Student: What surface does this nanobody cover on its target, the PH domain-containing protein DDB_G0287875 from Dictyostelium discoideum?

Target sequence: SKGKSGWLLRKRPGRYDKLYSVSKADKYLRLYENEDTDNDPLYELSLENSIIELKQDLHLQLTLGNSERYIFTHESESEIVSWAQELQATMN

Starting binder: AVQLQASGGGFVQPGGSLRLSCAASGFTFISYQMGWFRQAPGKEREFVSTIESSGREISYADSVKGRFTISRDNSKNTVYLQMNSLRAEDTATYYCARYDWEDDAEDIWGQGTQVTVSS

The two are predicted to dock like this:
């Protein structure tokens, strides 16, 4: 995989947070406040030993190796499917 | 069985402090956001605070901001609520709850612990 970047919606109680998300070959998913990735990410999520599940409502459930869980979605069905495929490919 | 057991309530004078604990069992605790809610007699249950699984993201109701601190210890499957500068209006039964993202609502509730703030 060559990586992927773009906006994702992260599920929070009663809302979604829009985060600029970046996946690279180093097996991290980084979540940024905006597109300025020269700044530190808000989150660096290790994909090592993680599980990617695309749930019924097109929500991507990421379970990290330590069992922390993050839920993402997107307005575009094709985009969230593409993210699921990219993250799965990165872990392989 | 999934269980949440809240404890640490009691009687305290205004301005005092209490620390509540909520021990979780029967599920993968670190996978879930946890929260504290409270209900005073004759009132509807209200939100107090939430803490995301990593402990990084925390929310408070405006009425408790600056006085209450939520925390969690994932190695002990426990969420805490440190309550400082307590006021009479903080008197309530305090409940811990597990958030379920699929329903966008709490799906498991503890039995609660009573906090009474009285001079």
């Amino acid at each position: 995989s060559k990586g992927k970047s773009g906006w994702l919606l992260r599920k929070r109680p009663g809302r979604y947070d829009k985060l600029y998300s970046v996946s690279k070959a180093d097996k991290y998913l980084r979540l940024y406040e905006n597109e300025d990735t020269d700044n530190d990410p808000l989150y660096e999520l290790s994909l090592e030993n993680s599980i990617i599940e695309l749930k019924q409502d097109l929500h991507l459930q990421l379970t990290l190796g330590n069992s922390e869980r993050y839920i993402f979605t997107h307005e575009s069905e094709s985009e969230i499917v593409s993210w699921a495929q990219e993250l799965q490919a990165t872990m392989n | 069985a999934v269980q949440l057991q809240a404890s640490g309530g009691g009687f305290v004078q205004p301005g005092g402090s209490l620390r509540l604990s909520c021990a979780a069992s029967g599920f993968t605790f670190i996978s879930y956001q946890m929260g504290w809610f409270r209900q005073a007699p004759g009132k509807e249950r209200e939100f107090v605070s939430t803490i995301e699984s990593s402990g990084r993201e925390i929310s408070y109701a405006d009425s408790v901001k600056g006085r209450f601190t939520i925390s969690r210890d994932n190695s002990k499957n426990t969420v805490y609520l440190q309550m400082n500068s307590l006021r009479a209006e903080d008197t309530a039964t305090y409940y811990c709850a597990r958030y379920d993202w699929e329903d966008d609502a709490e799906d498991i509730w503890g039995q609660g612990t009573q906090v009474t703030v009285s001079s």

Tutor: It covers a patch of strands and adjoining loops rich in arginine and lysine. Target residues R10, K11, R12 and P13 lie there, along with Y43, K55, H59, Q61, I71 and the stretch from N66 to R69. Numbering runs sequentially along each chain, without an antibody scheme. The structures are computed, and every verdict on binding is a prediction from them, not a measurement.

Student: What does the binder substitution R56Q do?

Tutor: It is predicted to impair binding greatly. Binder R56, in CDR2, rests against target Y43, whereas the glutamine variant cannot be placed reliably. Arginine's flat, charged end may suit that aromatic ring better than a shorter amide does. The starting design remains the baseline, the best so far.

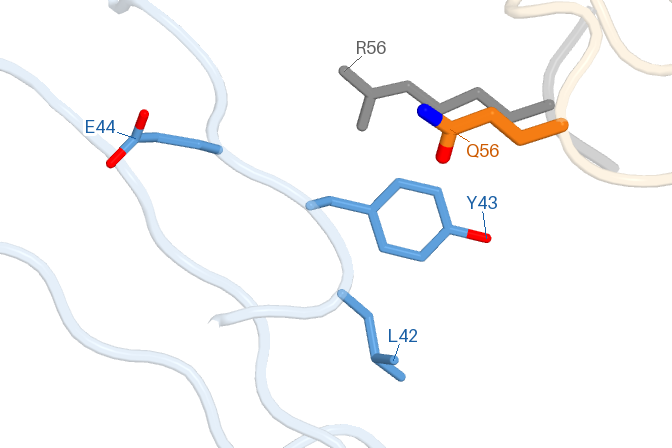
R56Q is shown with target L42, Y43 and E44, with the old side chain gray, the new one orange and target residues blue. Here and below, any dashes link polar atoms that lie close in one sampled model; the text goes by what most predictions agree on, which may be fewer bonds.

Student: What about S31N, in CDR1?

Tutor: The predicted effect is strongly negative. Binder S31 hydrogen-bonds to the backbone of target S67, lies against target R69 and bonds to it through its own backbone. With asparagine, the binder's position is uncertain. Perhaps only a small side chain fits here, and S31 stays.

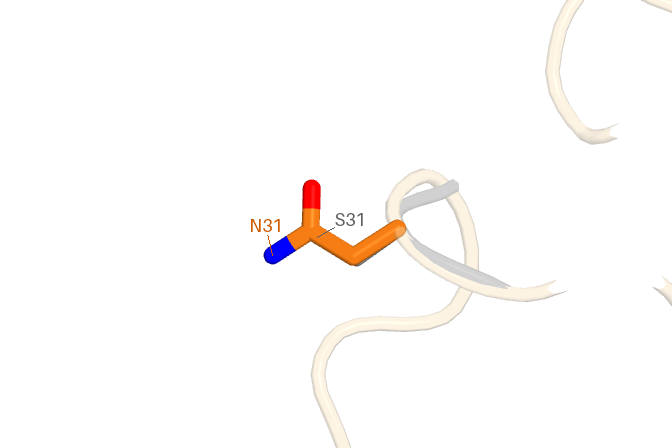
S31N is shown with the old binder laid onto the new pose and no target residue near enough to draw.

Student: And S53A, in CDR2?

Tutor: That is also predicted to impair binding sharply, so it is dropped. Binder S53 only grazes target E68 and R69, yet removing its hydroxyl leaves no trustworthy model of the complex. Such faint contacts do not explain the loss.

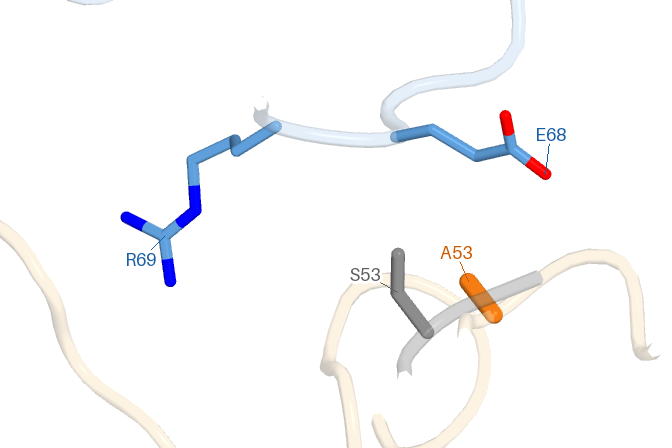
S53A is shown with target E68 and R69.

Student: How does R56F fare?

Tutor: Its predicted effect is heavily negative. The baseline has binder R56 against target Y43, but no dependable arrangement emerges with phenylalanine. An aromatic ring alone apparently cannot stand in for arginine, which is retained.

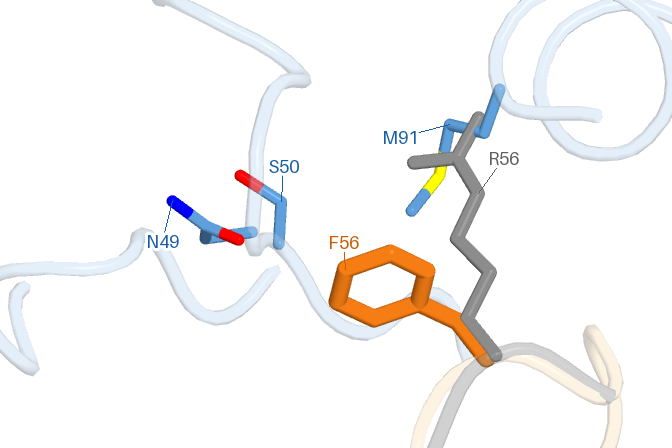
R56F is shown with target N49, S50 and M91, the old binder laid onto the new pose.

Student: What happens with T50D?

Tutor: Predicted binding is badly impaired. Binder T50, in CDR2, has no consistent target contact at this stage, and the aspartate variant's placement is unresolved, so the contacts offer no explanation. The baseline is unchanged.

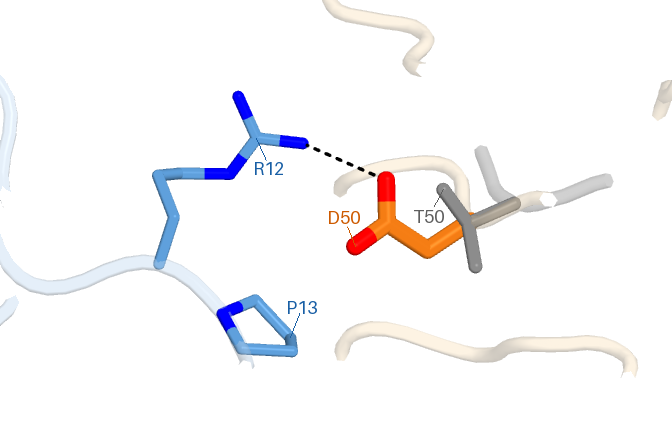
T50D is shown with target R12 and P13.

Student: What happens with E52D?

Tutor: This step is predicted to improve binding greatly. Binder E52, in CDR2, forms a salt bridge with target R10 and leans on R12. Aspartate keeps the bridge and trades that packing for a hydrogen bond to target Y43.

Other binder residues adjust. Q33 leaves target P13 and bonds to the backbone of K11, while T50 now touches target P13 and hydrogen-bonds to R12. Binder E57 loses its links to target R10 and Y43. The same charge on a shorter side chain plausibly lets the loops settle more favorably. E52D enters the baseline.

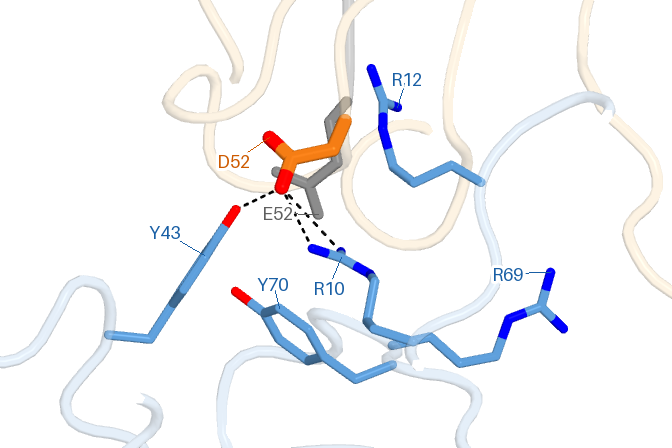
E52D is shown with target R10, R12, Y43, R69 and Y70.

Student: On that baseline, what does I30H + W101M do?

Tutor: The pair has a large negative predicted effect and is set aside. Binder I30 sits against target S67 and E68. Binder W101, in CDR3, spans target K55, H59 and I71 and hydrogen-bonds to Q61. The variant yields no reliable contacts to compare. Methionine lacks tryptophan's broad ring and NH donor, which could matter, but either substitution may be responsible.

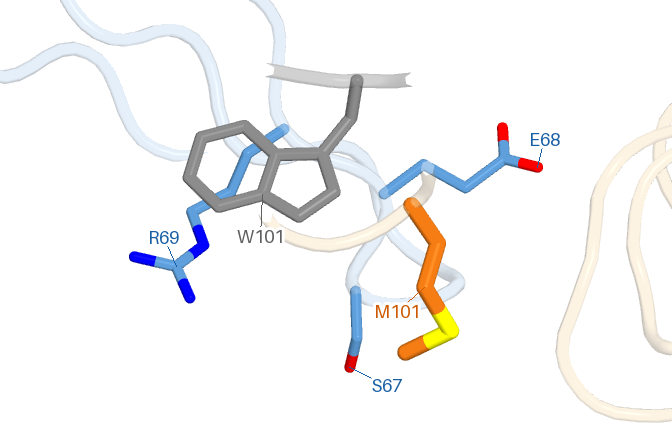
W101M is shown with target S67, E68 and R69, the old binder laid onto the new pose.

Student: And S54H + D104N?

Tutor: Together they are predicted to impair binding severely, and neither is kept. Binder S54 merely brushes target Y43, E68 and Y70. Binder D104 lies against target K11, forms a salt bridge with it and hydrogen-bonds to the backbone of G14. How the variant sits is unclear. Neutral asparagine cannot form that bridge, though histidine's bulk could also contribute.

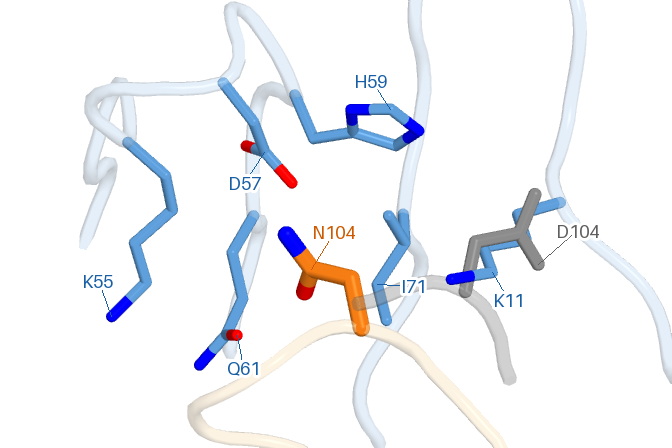
D104N is shown with target K11, K55, D57, H59, Q61 and I71, the old binder laid onto the new pose.

Student: How about I30S + E106F?

Tutor: The predicted effect is positive. Binder position 30 exchanges packing against target S67 and E68 for a hydrogen bond to the backbone of N66. In CDR3, binder E106 has no regular partner, whereas F106 rests on target P13. Binder S31 also gains packing against target R69 but loses its backbone bond to it. Aromatic rings often pair well with proline, and serine suits an exposed backbone, so either change could help. Both carry forward.

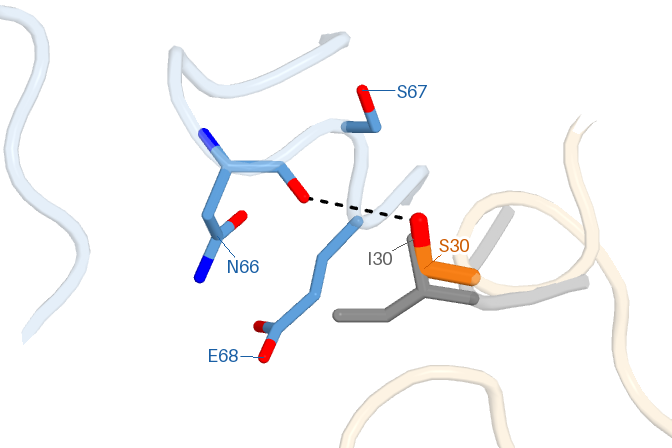
I30S is shown with target N66, S67 and E68.

Student: What does R56M do?

Tutor: It is predicted to impair binding steeply. Methionine is long and flexible, yet replacing binder R56, still against target Y43, again leaves the complex ill-defined. Glutamine, phenylalanine and methionine all lack arginine's charged guanidinium group, suggesting that this group matters. R56 stays.

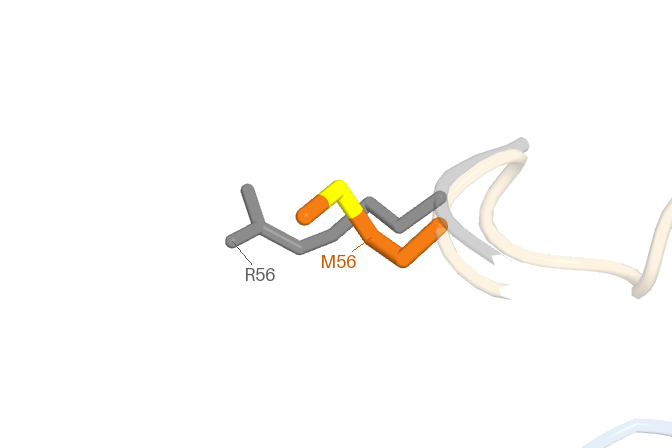
R56M is shown with the old binder laid onto the new pose and no target residue near enough to draw.

Student: And D104S by itself?

Tutor: The predicted effect is strongly negative, so the baseline holds. Binder D104 engages target K11 and the G14 backbone, while the serine variant finds no convincing fit. This step isolates the position, and suggests that a hydroxyl cannot replace a carboxylate beside that lysine.

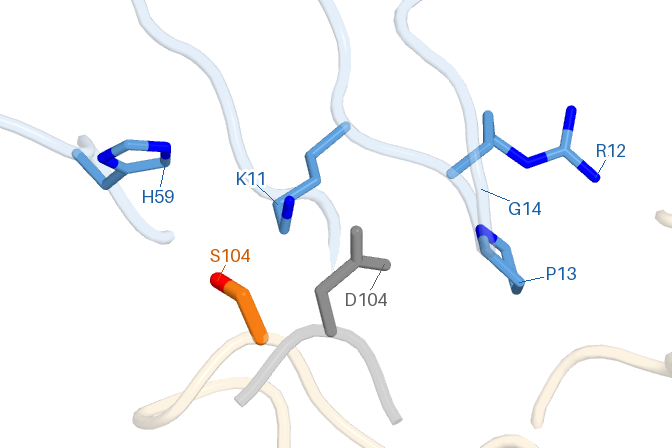
D104S is shown with target K11, R12, P13, G14 and H59.

Student: What comes of E57D + S59D?

Tutor: This CDR2 pair is predicted to improve binding. Binder E57 forms salt bridges with target R12 and R15, whereas D57 bridges R10 and R12, keeping its packing and backbone hydrogen bond with R12. Binder D59 replaces serine's hydrogen bond to target R15 with salt bridges to R12 and R15. Elsewhere, binder S30 gains contact with target S67.

The acids seem to match the arginine cluster more fully, although binder position 57 remains near the like-charged target D17. Neither substitution can be credited alone, and both join the baseline.

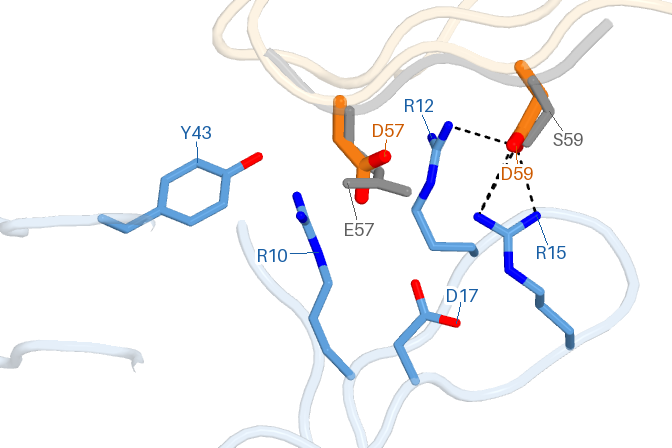
E57D + S59D is shown with target R10, R12, R15, D17 and Y43.

Student: What about S53K?

Tutor: A large negative effect is predicted. In this baseline, binder S53 nestles against target E68 and hydrogen-bonds to the backbone of R69. Lysine might seem a partner for E68, but the variant has no credible docking position. Alongside S53A, this suggests a need for both small size and a hydroxyl. Serine remains.

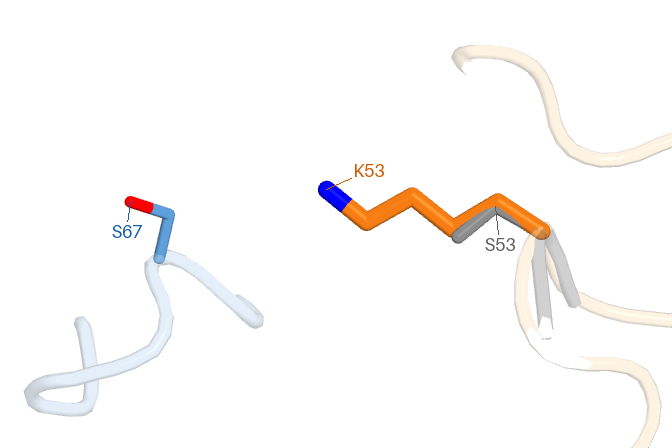
S53K is shown with target S67, the old binder laid onto the new pose.

Student: How does D104T fare?

Tutor: It is predicted to impair binding greatly and is discarded. Binder D104's ties to target K11 and G14 give way to an uncertain arrangement. Threonine, like serine and asparagine, is uncharged, so the missing salt bridge is a plausible common cause.

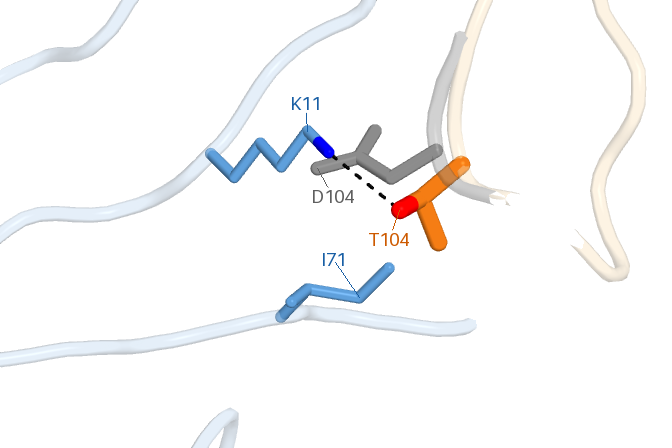
D104T is shown with target K11 and I71, the old binder laid onto the new pose.

Student: Which variant ranks highest overall?

Tutor: The one carrying I30S + E52D + E57D + S59D + E106F. It is predicted to bind far better than the start, and its interface is modeled with confidence.

Its sequence: AVQLQASGGGFVQPGGSLRLSCAASGFTFSSYQMGWFRQAPGKEREFVSTIDSSGRDIDYADSVKGRFTISRDNSKNTVYLQMNSLRAEDTATYYCARYDWEDDAFDIWGQGTQVTVSS

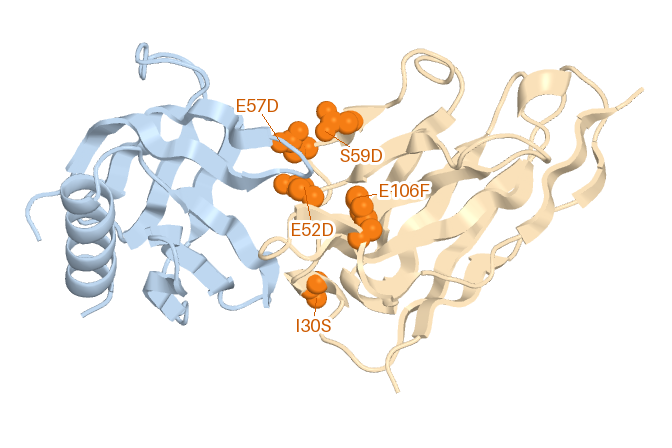
The whole final complex is shown with the target pale blue, the binder pale orange and side chains that differ from the start as orange spheres.

Student: So what does this target want from a binder?

Tutor: The predictions favor acids facing its basic residues: aspartates at binder positions 52, 57 and 59 for target R10, R12 and R15, and at 104 for target K11. They favor binder R56 against target Y43, where it also bonds to the L42 backbone in the best design, and small serines at 30, 31 and 53 along target S67 to R69. Aromatics supply packing, with binder Y99 and F106 on target P13, and W101 across target K55, H59 and I71. Support for positions 30, 57, 59, 101 and 106 comes from paired substitutions, and for Y99 from contacts alone.

The predictions argue against neutralizing binder D104, replacing R56 with an uncharged residue, enlarging S31 or S53, or removing the S53 hydroxyl. Nor do they reward acid everywhere, as T50D shows: they favor negative charge where it can reach a positive partner.